# Side-chain replacements in a minibinder against a Nocardioides 2'-5' RNA ligase family protein

Target sequence: MAVVTRMHSIELLPDAAGHDLVRADWTALTDAGLPSLADNTNASNAPHVTVVGAPSITAEHERLAVDLVAPMLPLTARVSGLGVLEGKRGRRALARLVEAPDPFVEAVLRLREAVGDRRYGGWLPHLSASLRLRPEQLGPALDALPDLEDATVTFTVLRRWDPEAGETRDLWSAPAR

Starting binder sequence: MESWELVAVEPVRNRRTGKERYVPVFRRVEVDDPDDVFDPQRALRELRRYYRDGRPPPTTLEEAAELLRRLRR

Backbone model:
Amino acid sequence: MAVVTRMHSIELLPDAAGHDLVRADWTALTDAGLPSLADNTNASNAPHVTVVGAPSITAEHERLAVDLVAPMLPLTARVSGLGVLEGKRGRRALARLVEAPDPFVEAVLRLREAVGDRRYGGWLPHLSASLRLRPEQLGPALDALPDLEDATVTFTVLRRWDPEAGETRDLWSAPAR
Amino acid sequence: MESWELVAVEPVRNRRTGKERYVPVFRRVEVDDPDDVFDPQRALRELRRYYRDGRPPPTTLEEAAELLRRLRR
């Protein structure tokens, strides 16, 4: 029997307004009869940006993430651009691309190097709306999405995903305004 | 090793308004040599500059191809 390697991650979560913005994307796709991340009913399912992923993430990695990234939260970034992430077999994810400032990207790249995630090249921050669109569904998906002219999202939480425990844990949360 | 590579800038039409946009398409690729890794941060920086400068998205195949050439070097 081969052992399945599970991917641990550290994630950025938006504030309530950013959460609702991304959830509106999910709802719009579902209402159009298209696959969306709303299909996942797990209580831990929330809009997020993956910062780093690895087969293991240690407590030292978690402390480093807090040290490098948390001082820059809350982070407000433009999310008005759309991108298509094409997986194997031609399946397509649709996501809003996050325009993170250069100092923030540099901090994330240092963290990714320490964790060993540099194997994935650089960092492409995104807020997914759907993971498994067929090529013919892309046009309808874009037609269904809410119009955005100058949208921003504020990220406030650094969260750990532990797939072996099936749990999330907040590593750091920005103070309420 | 898994890396994101910008493989296309595709036309997408909003059928209600008739507005056509070009959107970046990224693909996961297997990379044997770390020197061959495409830099998605460079691609995002160029897209940021593109939109920040008030430029319209590419509207022709020639404009889309030129953007891809700049992003690939």

The site centres on the target strand carrying V84 and E86, which pairs with binder strand 2. Binder helix 1 lies across target L97, V105 and L124, while strand 1 and the following loop reach target L142 and D143. The binder has 73 residues, and every higher number below belongs to the target. All structures and effects come from computation, with no experimental measurement. Each round modifies the best design so far, the incumbent.

## Helix 2, away from the contact surface

Round 1 introduces L68Q, and the modelled interaction gets much stronger. Neither residue holds a stable contact with the target, so the effect is presumably indirect. Binder M1 now rests against Y120 and G121, and E2 forms a backbone hydrogen bond with R118, although the E10 salt bridge to R92 is lost. This design becomes the incumbent.

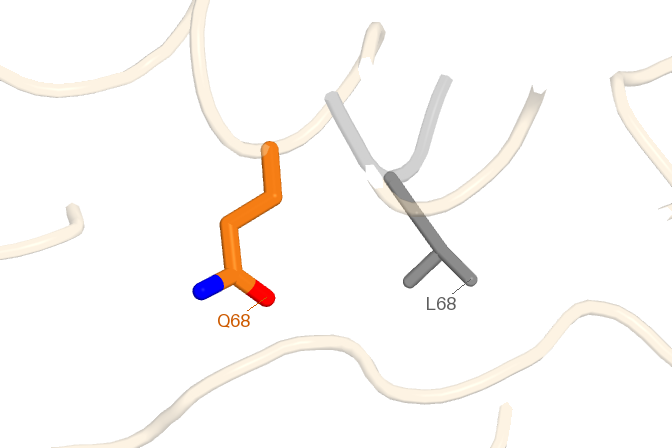
L68Q, with the old side chain in gray and the new in orange; target residues, blue in close-ups, are too distant to appear here. Only one of the repeated predictions is pictured each time, with dashes for its possible hydrogen bonds; a bond that most other predictions lack is treated as absent in the text.

With L61P in round 2, the modelled interaction gets stronger, and the replacement is kept. This position also lacks a lasting target contact before and after. Binder N14 takes over from R15 in hydrogen bonding to D143, an exchange that does not clearly explain the gain.

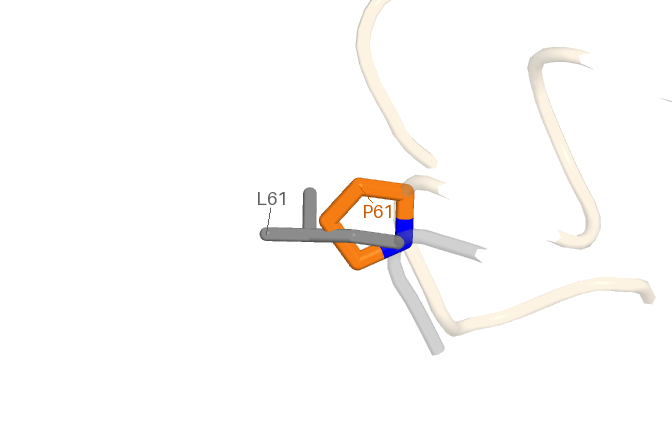
L61P, with no target residue near enough to draw.

## The strands and neighbouring helix 1

Round 3 tests R28E, which makes the modelled interaction much weaker. Binder R28 touches R119 despite the nearby positive charges of R112 and R119. Glutamate removes that repulsion, pairs its backbone with E86 and contacts Y120. However, M1 loses Y120 and S3 loses G121, suggesting that disturbing the binder's N-terminus outweighs the charge relief.

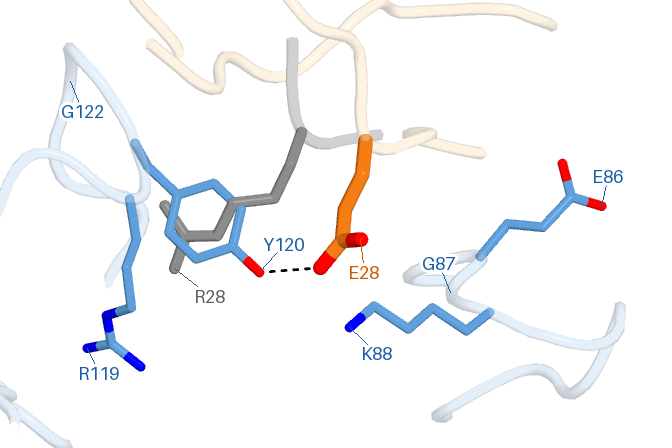
R28E with target E86, G87, K88, R119, Y120 and G122.

P24G, in round 4, weakens the modelled interaction. Glycine keeps the backbone hydrogen bond to V84 and adds one to L82, but gives up proline's contact with G83. Binder M1 leaves Y120 and G121, and E2 loses its backbone bond to R118. The rigid proline ring may hold the strand in a geometry that supports these distant contacts.

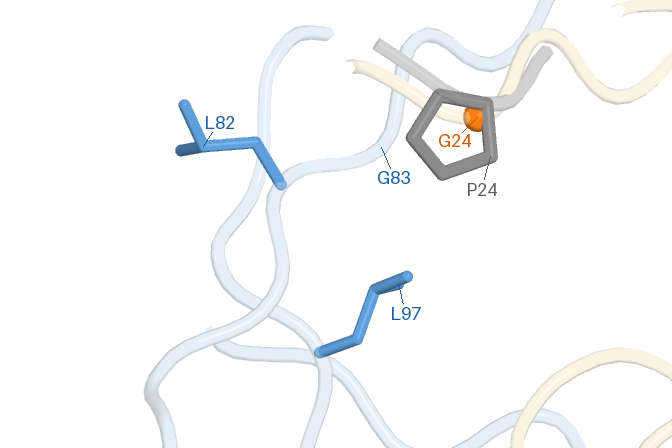
P24G beside target L82, G83 and L97.

In round 5, A8S leaves the modelled interaction essentially unchanged. Neither side chain engages the target consistently. Binder R15 replaces N14 at D143 and K19 gains a salt bridge to E149, with no evident net benefit, so the incumbent stays.

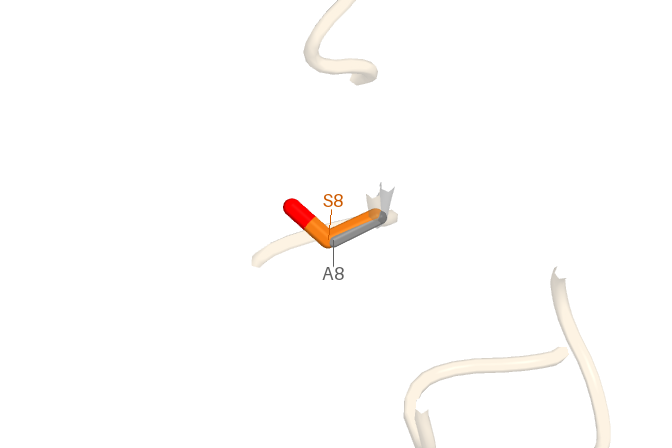
A8S, with no target residue within drawing distance.

Round 6 combines V23F/P24Y/R28K/Q41L, and the modelled interaction becomes much weaker. F23 and Y24 trade G83 for contacts that include L82 and L97, respectively, while K28 touches Y120 instead of R119. L41 lies against D102, V105 and E106 but cannot reproduce glutamine's hydrogen bonds to the V98 and A100 backbone. Binder M1 and S3 also lose contacts. The cost cannot be assigned to any single replacement.

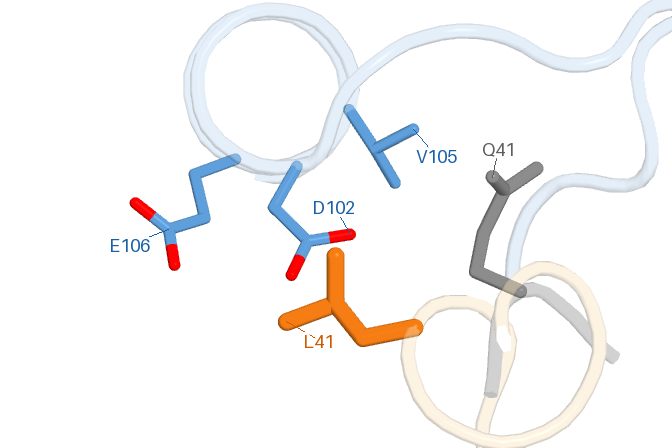
Q41L with target D102, V105 and E106, the old binder superposed on the new pose.

Under P24F in round 7, the modelled interaction weakens sharply. Like glycine, phenylalanine bonds through its backbone to L82 and V84 and loses G83. The binder shifts on the target, and the same M1 and E2 contacts disappear. Added bulk appears to be no substitute for proline's shape.

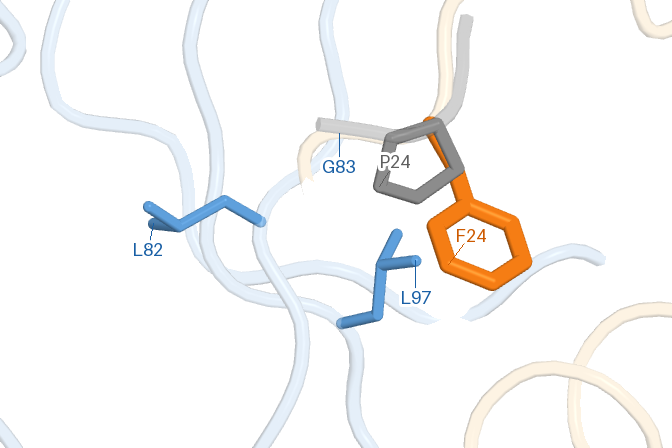
P24F beside target L82, G83 and L97.

Round 8 brings E2Y and a weaker modelled interaction. Tyrosine still touches R119 and bonds to G121, but its backbone pairing moves from R118 to R119. M1 loses Y120, and S3 loses G121. Glutamate probably suits this arginine-bearing target loop better and keeps its neighbours aligned.

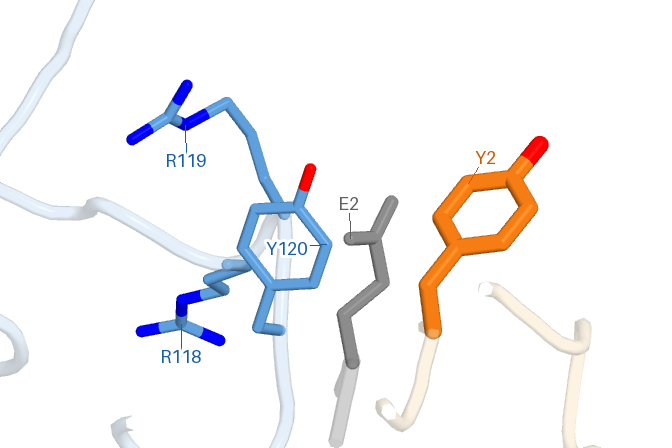
E2Y against target R118, R119 and Y120.

V23W follows in round 9, and the modelled interaction gets weaker. Valine sits against G83 and L142, whereas tryptophan spreads over L82, V84, L94, L138 and L142. Binder R21, however, loses its hydrogen bonds to the L142 and L145 backbone, and N14 its bond to D143. The large ring may gain hydrophobic coverage by displacing polar neighbours.

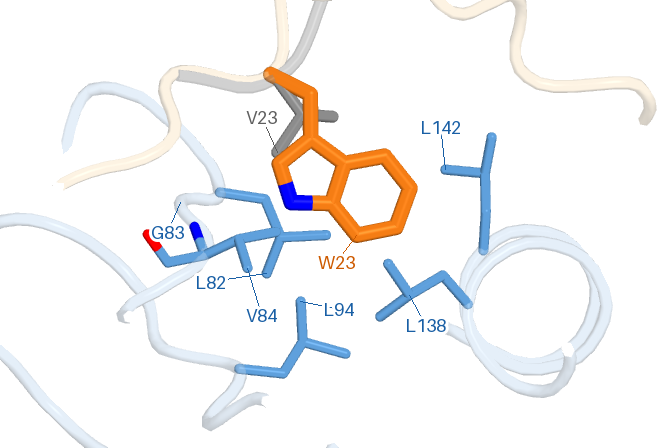
V23W among target L82, G83, V84, L94, L138 and L142.

Round 10 makes the replacement F26T, leaving the modelled interaction much weaker. Phenylalanine pairs its backbone with V84 and E86 while lying against L85 and L124. With threonine, the binder cannot be placed reliably, so its contacts are unknown. A small polar side chain probably cannot cover this leucine patch.

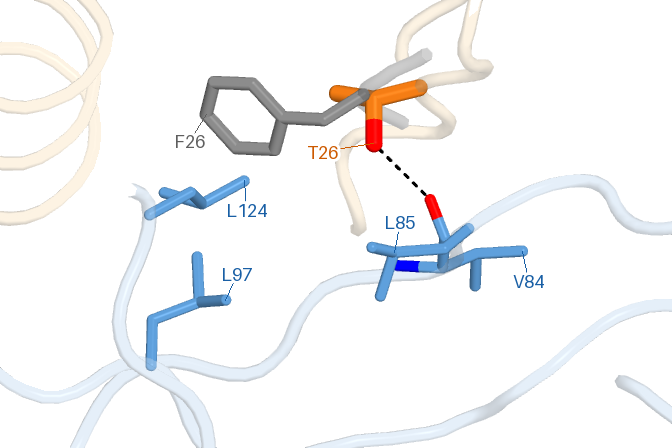
F26T with target V84, L85, L97 and L124.

## Helix 1 and the adjoining sheet

P40D, in round 11, greatly weakens the modelled interaction. Proline rests on L124. Aspartate retains that contact and hydrogen bonds to the W123 backbone, but S3 and R21 lose their bonds to G121 and L145, respectively, and K19 its salt bridge to D147. Placing a charge against this nonpolar surface is a likely cost.

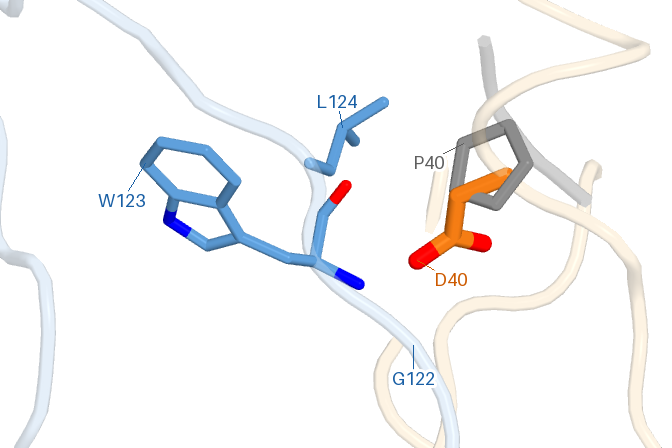
P40D next to target G122, W123 and L124.

Round 12 combines E10D/P11V/R28E/Y51R, and the modelled interaction gets stronger. The shorter D10 gives up the incumbent's salt bridge to R92, and position 11 remains without a stable contact. R51 reaches the S80 backbone with a hydrogen bond that tyrosine did not make. E28 again pairs with E86, but unlike in round 3 it stays off Y120, and the M1 and S3 contacts survive. Its effect therefore seems to depend on context, though no replacement can be credited individually. All four enter the incumbent.

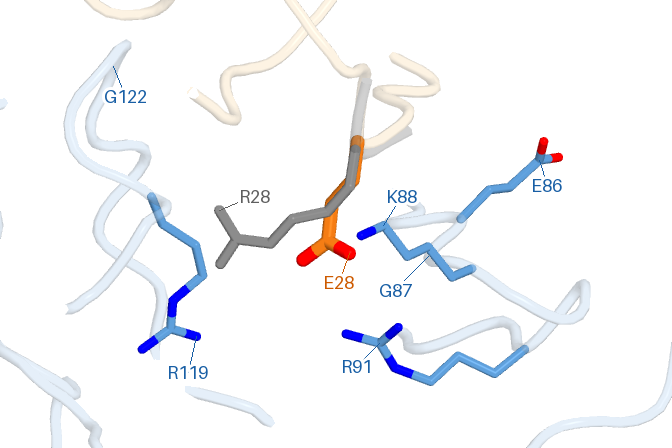
R28E with target E86, G87, K88, R91, R119 and G122.

After M1F in round 13, the modelled interaction is about as strong as before. Phenylalanine covers Y120 and G121 as methionine does, and W4 adds a contact with G122. Either hydrophobic side chain seems adequate, and the incumbent keeps methionine.

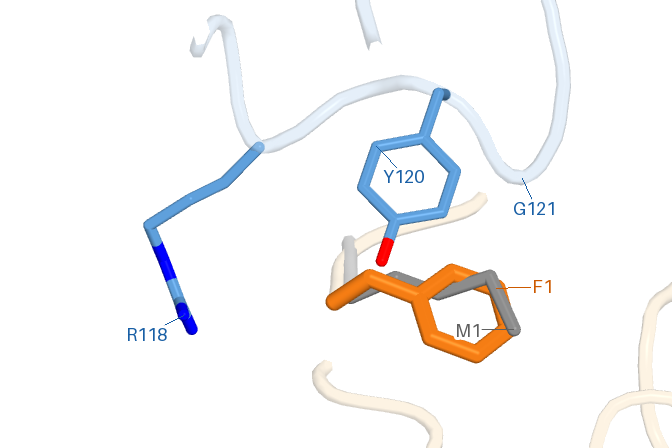
M1F near target R118, Y120 and G121.

Round 14 tests P24L, and a much weaker modelled interaction results. Leucine reaches L97 and adds the backbone bond to L82, but loses G83. M1 again leaves Y120 and G121, while E2 switches its backbone pairing from R118 to Y120. This fits the inference that P24 helps position the binder's N-terminus from a distance.

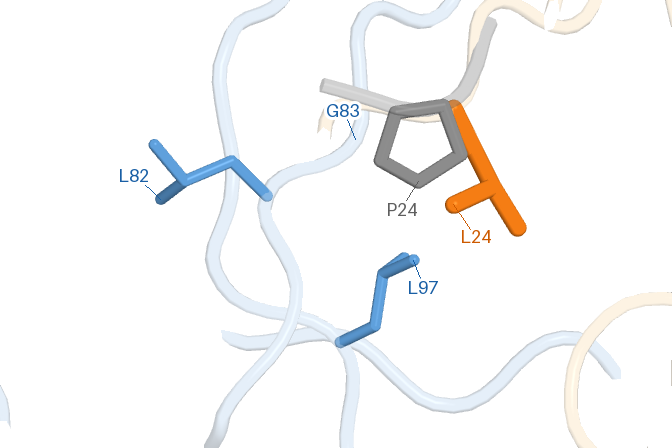
P24L beside target L82, G83 and L97.

With D39S/Q41L/L44Y/R51Y in round 15, the modelled interaction gets weaker. S39 removes a negative charge near D102, and Y44 gains a hydrogen bond to the G81 backbone while losing L124. L41 touches P125 in place of glutamine's contacts, including its bonds to V98 and A100, and Y51 forfeits the S80 bond. R21 also releases L142 and L145. The lost hydrogen bonds may outweigh the gains, but the individual effects cannot be separated.

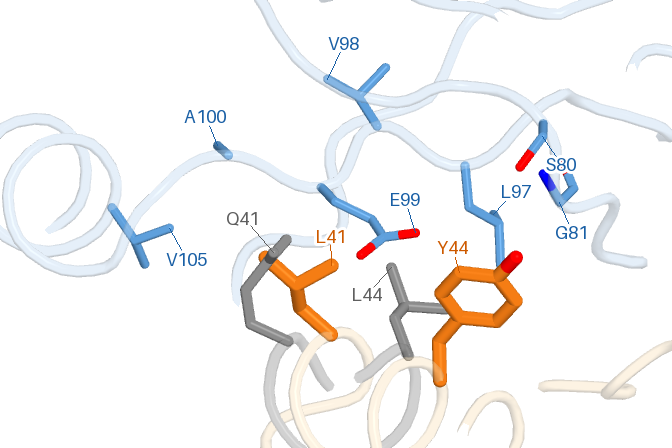
Q41L and L44Y with target S80, G81, L97, V98, E99, A100 and V105.

## The whole interface

The best design is the incumbent from round 12, carrying E10D/P11V/R28E/Y51R/L61P/L68Q. Its modelled interaction is much stronger than that of the starting binder, and its interface is predicted with confidence.

Final binder sequence: MESWELVAVDVVRNRRTGKERYVPVFREVEVDDPDDVFDPQRALRELRRYRRDGRPPPTTPEEAAELQRRLRR

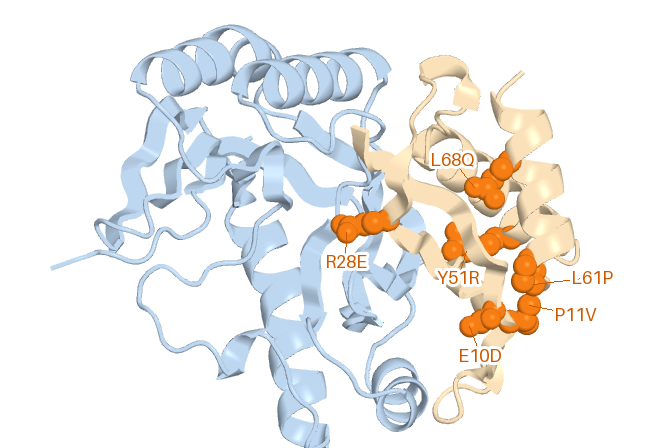
The final complex, with the target in pale blue, the binder in pale orange and side chains that differ from the start as orange spheres.

The predictions favor a binder strand paired with target V84 and E86, with compact valine at 23, proline at 24 and phenylalanine at 26 over the leucine patch. At the N-terminus, they favor a hydrophobic residue at 1, glutamate at 2 and a hydrogen-bonding S3 against the target loop from R118 to G122. In helix 1, nonpolar P40 and L44 cover L124, while Q41 and R51 bond to the target backbone, although positions 41, 44 and 51 are varied only in combinations. Away from the interface, Q68 and P61 are preferred to leucine.

The predictions disfavor a large ring at 23, the tested alternatives to P24, threonine at 26, aspartate at 40 and R28E on its own. New local contacts generally fail to compensate when the binder's N-terminus loosens or R21 loses its hold on the target backbone.